The binder, a nanobody, covered a patch made mostly of loops, with a strand and a little helix at its edge, on the ribonuclease P protein component of a Poribacteria bacterium. Every structure and binding verdict here came from computation, not measurement.

Target sequence: MKYEKIRRGWQFEKVYKEGSKYSDDLFVLYALPNNTKEVRIGLTVTKKIGKSVQRNRIKRLIREAIRLTDGILPGNDIVVVARKSSAKLKCYQVKNSLNQLLRRAKLIET

Starting nanobody: QVQLVESGGGLVQVGGSLRLSCVVSGSISSIYAMGWYRQAPGKRREMVADIRKSGRIYYAGSVKGRFTISRDNAKKTSYLQMNNVKPEDTGVYYCRLVSSNVYWGQGTQVTVSS

Structure prediction before any mutation:
């Protein structure tokens, strides 16, 4: 399934303000129904998480974990916020955490 | 051309029951999800109940055991049976269809009075 990116600040702000929030030790996941057939995904990794190399690694890990996730319900905007560095984790560890949050948000069934 | 029309809203006493209906008109291809959302004044819109393409049903924790979602595919209609209603169930209830696009109904007001 193809996923669109959330690119503009106002899109992130809307999801933070109006979306449902789910968290664990690694991530906060916000979810908001949208008016399209698309799944749109935004990532937030702030400078307090680490240096540029670490932040870029975390973003790649999150993108790969999402790419490997099937069956995310269409018509939803999702923002993933990193709470602490996951740069040294393997993709399957990141995927397990994100999938658990997605299940709590009722966005995947497995 | 796809339209969702909710009906069945109104005034209901605490502990009472109410049944909402959502009729889909127009041509739709695949249904990924069909469900009900609600919004109270000053609050965000929240999921109440949802039926997925697989047939799996989800409920918000606050309504589980009291509300029942169902659908009649022949009539292209979704139902929300609301039993043992509480004051916090007051709000505008919206039908949502996820298909080739996402469609919302106009909303129907439910008001729970003591």

Numbering runs sequentially along each chain, not by an antibody scheme. Initially, the binder's CDR2 faced target L73, K106 and E109, while CDR3 lay against T36, P74 and G75. Framework residues reached G19, P33, N35 and K106. Each round was compared with the parent, meaning the best design so far.

## Round 1: Y58L and N101P

The predicted binding call for Y58L with N101P was a loss. Binder Y58, in CDR2, had packed against target K106 and E109, while N101, in CDR3, only grazed K37. The variant could not be placed confidently, and neither replacement could be blamed individually.

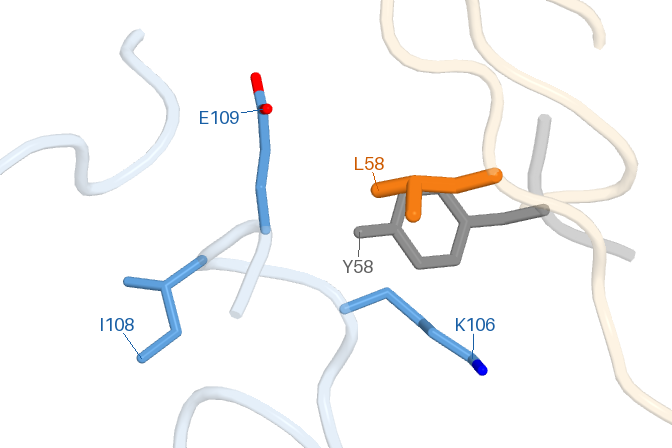
Y58L beside target K106, I108 and E109, with the old side chain gray, the new one orange and target residues blue. The close-ups each come from a single predicted structure, whose polar contacts are dashed; the discussion ignores those that don't recur across predictions.

## Round 2: R96K and S100V

R96K and S100V altered CDR3, and the modelled grip loosened. Binder R96 had hydrogen-bonded to the target's G75 backbone, and S100 brushed K37. No reliable pose emerged. Lysine may lack arginine's reach, though valine could also have been responsible.

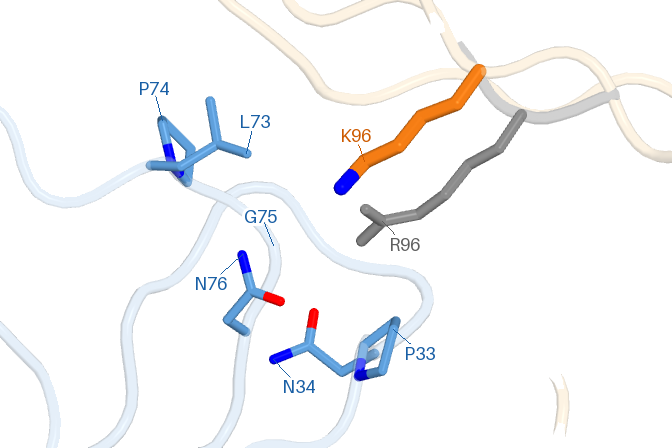
R96K near target P33, N34, P74 and G75.

## Round 3: V102Q

Given V102Q, the model expected diminished binding. The binder's CDR3 valine had rested on target T36, and the variant's placement was uncertain. Glutamine may have been too long for a spot so close to the loop.

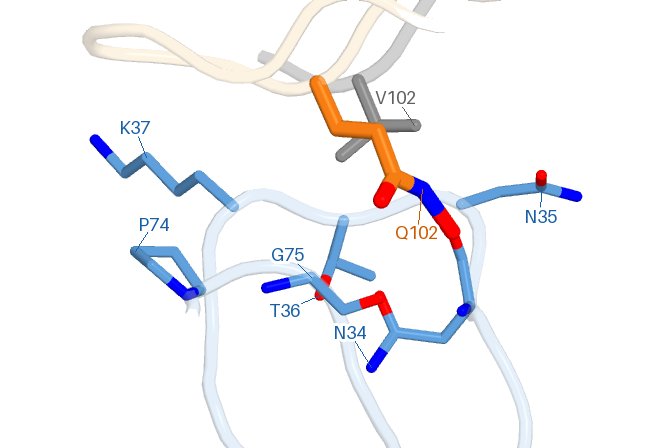
V102Q beside target N34, N35, T36 and K37.

## Round 4: N101Y

N101Y came out as a predicted loss. Binder N101 had hardly touched target K37, and tyrosine gave no trustworthy pose. So faint a contact explained little, though the ring may have been hard to accommodate.

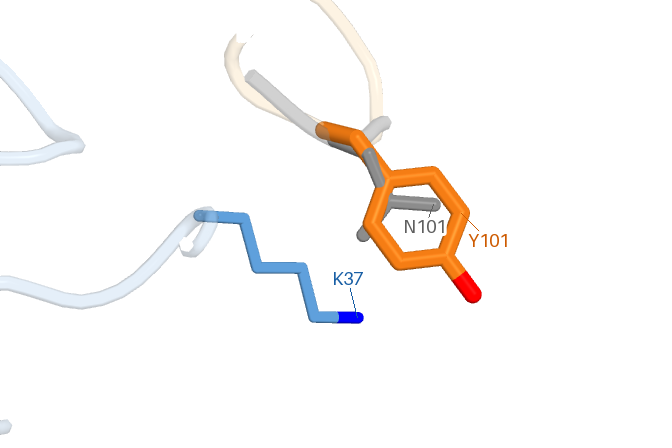
N101Y near target K37.

## Round 5: Y58L

With Y58L alone, the predicted hold weakened, and the complex had no dependable pose. Leucine presumably could not reproduce the broad face that the binder's tyrosine laid against target K106 and E109.

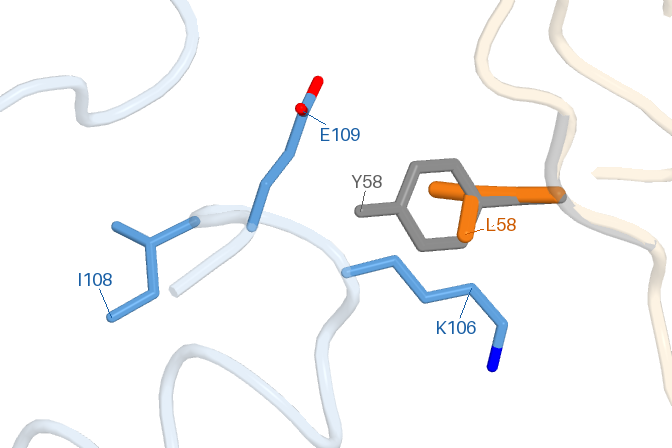
Y58L overlaid on the parent's pose, with target K106, I108 and E109.

## Round 6: Y58W

For Y58W, poorer binding was expected, with no convincing pose. Keeping an aromatic ring against target K106 and E109 was not enough, suggesting that tyrosine's size or hydroxyl mattered.

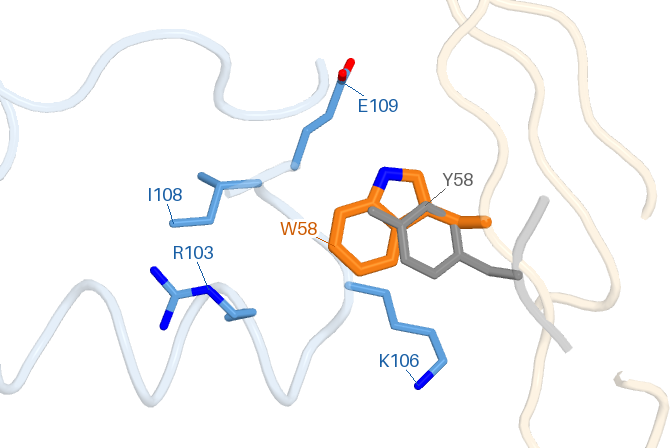
Y58W among target R103, K106, I108 and E109.

## Round 7: R52M

The computed verdict on R52M was a loss. Binder R52, in CDR2, had packed on target L73 and E109 and hydrogen-bonded to the K106 backbone. Methionine offers neither a hydrogen-bond donor nor a positive charge near E109, which may explain why the variant found no settled pose.

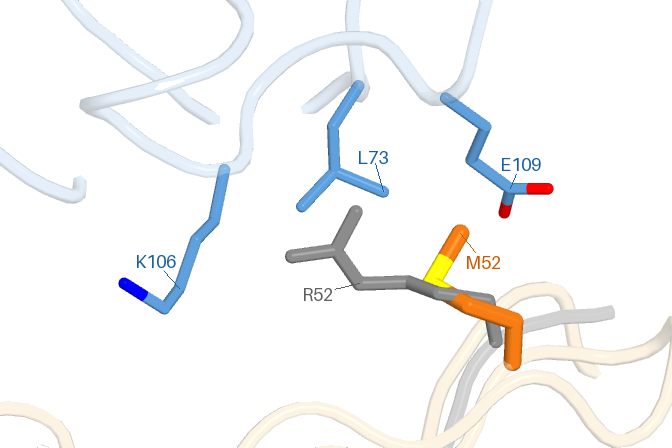
R52M overlaid on the parent's pose, with target L73, K106 and E109.

## Round 8: V102T

V102T tightened the predicted grip and became the parent. Where valine had packed on target T36, threonine hydrogen-bonded to that residue's backbone and packed on N35. It probably suited this polar loop by adding a hydroxyl while keeping valine's shape. Elsewhere, binder Y32 and A33 gained packing on target P74 and L73 respectively, while Y58 lost its packing on E109.

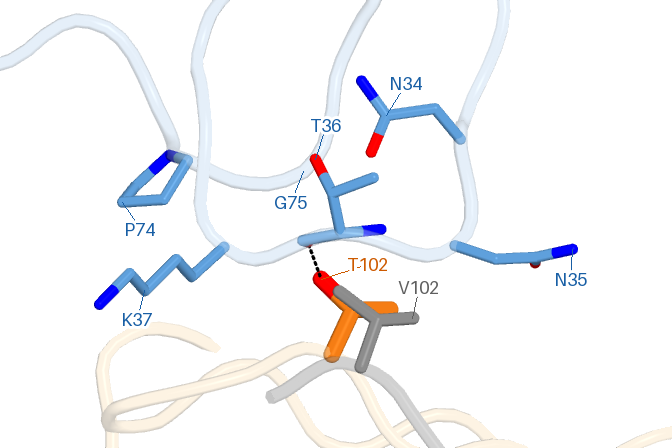
V102T beside target N34, N35 and T36.

## Round 9: Y32F and S54N

Given Y32F and S54N, the model expected weaker binding. Binder Y32, in CDR1, had packed on target P74, and S54, in CDR2, had hydrogen-bonded to E109. Without a credible pose, the two effects could not be separated.

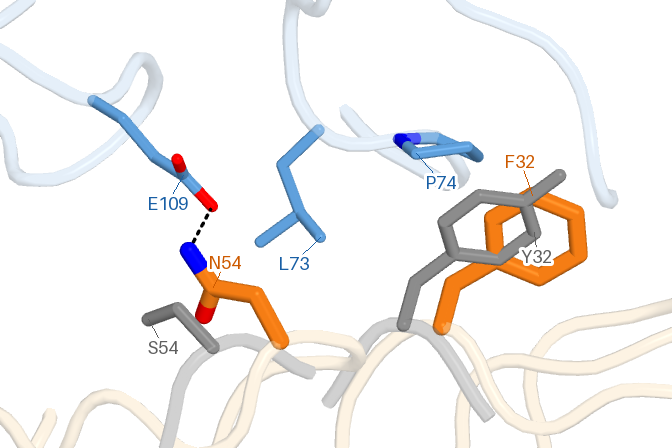
Y32F and S54N with target L73, P74 and E109.

## Round 10: N101S

The predicted call for N101S was essentially no change, so the parent stayed. In that parent, binder N101 hydrogen-bonded to the target's K37 backbone, whereas serine only skimmed N35, T36 and K37. Binder R52 also lost its packing on E109, but a new backbone-to-backbone hydrogen bond between binder T102 and target T36 may have compensated.

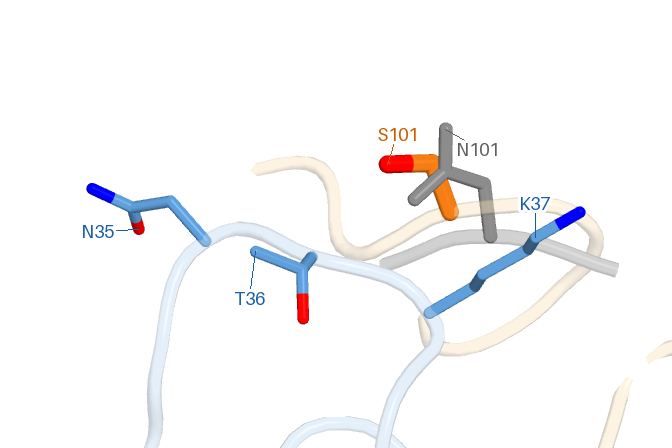
N101S beside target N35, T36 and K37.

## Round 11: T102I

T102I loosened the modelled grip sharply and left the pose unresolved. Binder T102 had packed on target N35 and bonded to the T36 backbone. Isoleucine is bulkier and has no hydroxyl. Together with the glutamine result, this suggested a site that wanted something both small and polar.

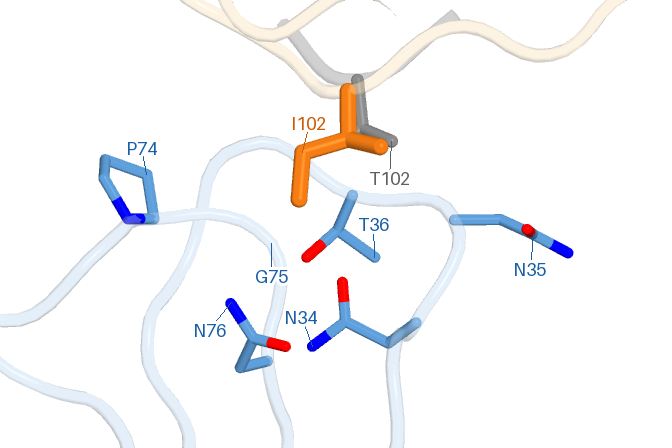
T102I overlaid on the parent's pose, with target N34, N35 and T36.

## Round 12: Y58K and R96A

With Y58K and R96A, binding was expected to fall steeply, and no firm pose was found. The pair removed the binder's ring on target K106 and its hydrogen-bond donor to the G75 backbone. Either could have been costly.

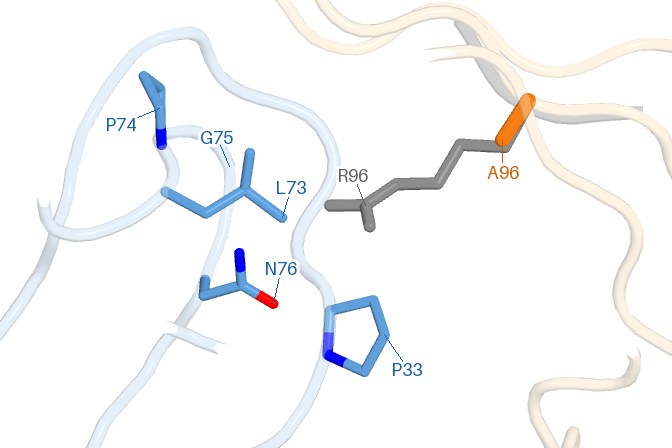
R96A overlaid on the parent's pose, with target P33, P74 and G75.

## Round 13: R56N and N101S

R56N with N101S was a predicted gain, and both were carried forward. In CDR2, R56 had scarcely reached target E109, whereas asparagine packed against it and formed a hydrogen bond. Binder residue 101 traded its bond to the K37 backbone for one to the N35 backbone. Binder Y58 regained E109, and T102 added a backbone-to-backbone bond with T36.

Since N101S alone had been neutral on the same parent, R56N probably made the difference, alone or in cooperation with serine. A well-placed neutral donor apparently served E109 better than a poorly placed positive charge.

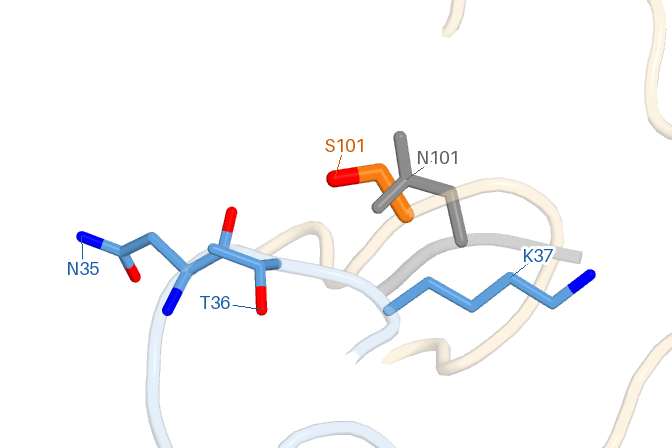
N101S beside target N35, T36 and K37.

## Round 14: S101D

S101D slackened the predicted hold. Aspartate packed on target T36 and bonded to the K37 backbone, but serine's bond to N35 disappeared, as did the backbone pairing of binder T102 with T36. A negative charge near a lysine might look attractive, yet the lost bonds seemed to matter more.

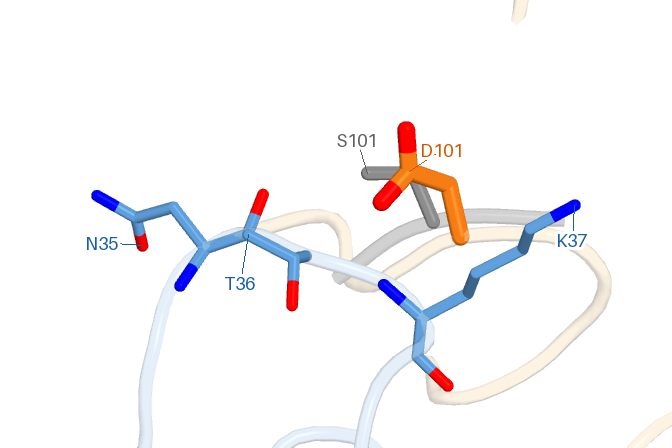
S101D beside target N35, T36 and K37.

## Round 15: S100I

Given S100I, the model expected much weaker binding. Both side chains merely brushed target K37, and binder R44 even gained packing on G19, so the contacts did not explain the drop.

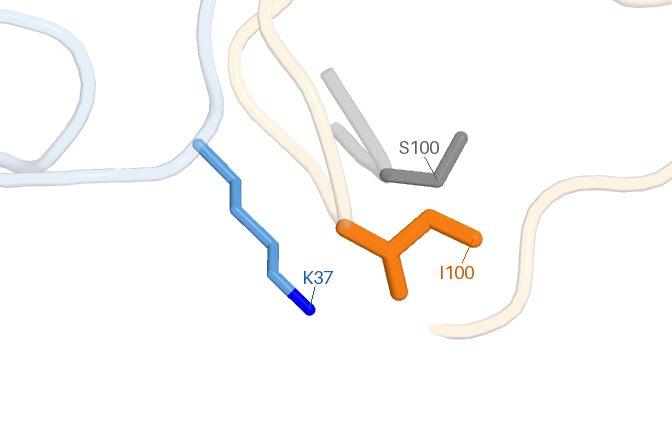
S100I near target K37.

## Round 16: A33V

The computed call for A33V was a large gain, making it the new parent. This CDR1 position packed on target L73 before and after, but valine's extra methyl groups probably fitted the leucine more snugly. CDR3 contacts shifted too: binder R96 and T102 gained hydrogen bonds to the target's N34 backbone, and V98 packed on K37, although T102 lost its backbone pairing with T36.

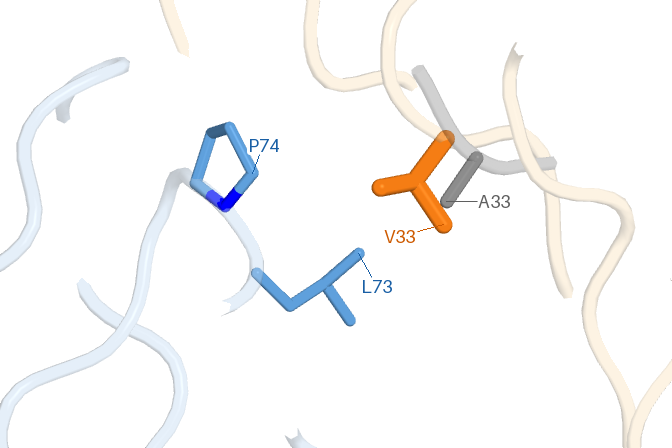
A33V against target L73 and P74.

## Round 17: S54N

S54N left the modelled grip about as it was and was not kept. Asparagine preserved the binder's hydrogen bond to target E109, while R52 lost its packing there. This cast suspicion on Y32F in round 9, although the parent had changed since.

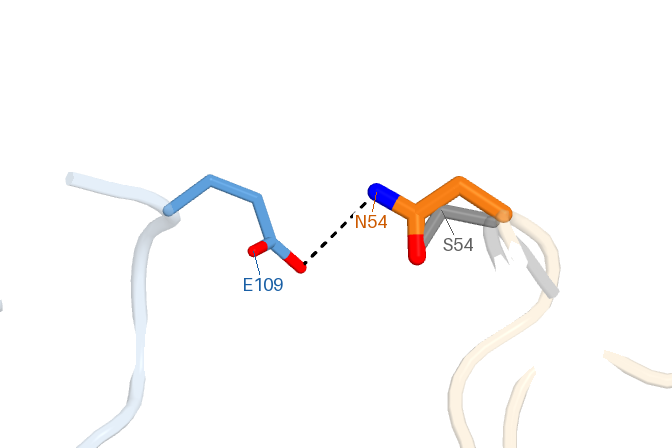
S54N beside target E109.

## Round 18: S30N and M34I

With S30N and M34I, improved binding was expected, and both were kept. Neither CDR1 position made a lasting target contact before or after, so the interface offered no explanation. An effect on loop shape was possible, but neither replacement was tested alone.

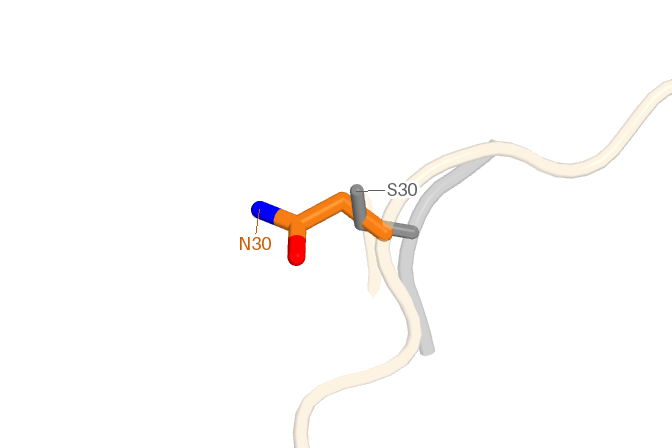
S30N, with no target residue close enough to draw.

## What the predictions favor

The best design came from round 18 and carried S30N, A33V, M34I, R56N, N101S and V102T. It had a confidently modelled interface and was predicted to bind far better than the start.

Final nanobody: QVQLVESGGGLVQVGGSLRLSCVVSGSISNIYVIGWYRQAPGKRREMVADIRKSGNIYYAGSVKGRFTISRDNAKKTSYLQMNNVKPEDTGVYYCRLVSSSTYWGQGTQVTVSS

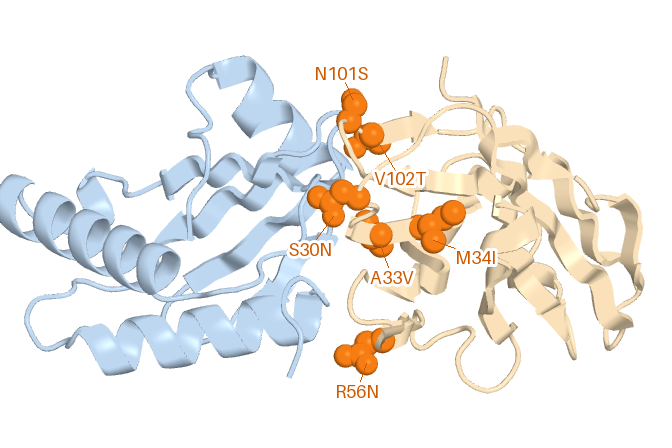
The final complex, with the target pale blue, the binder pale orange and side chains that differ from the start as orange spheres.

At target L73 and P74, the predictions favor hydrophobic packing, supplied by binder V33, Y32 and V98. Around target K106 and E109, they favor arginine at binder 52, tyrosine at 58 and small neutral hydrogen-bond donors at 54 and 56.

Along the target's N34–K37 loop, they favor small hydroxyl side chains, with binder S101 and T102 both bonding to the backbone. Binder R96 linked the N34 and G75 backbones and looks worth keeping, though it was only replaced in pairs. Framework Y37 and W104 on target P33, and R44 on E18, contributed contacts but were never varied.

The predictions argue against bulky side chains at binder 100 to 102, aspartate at 101, methionine at 52, and leucine or tryptophan at 58.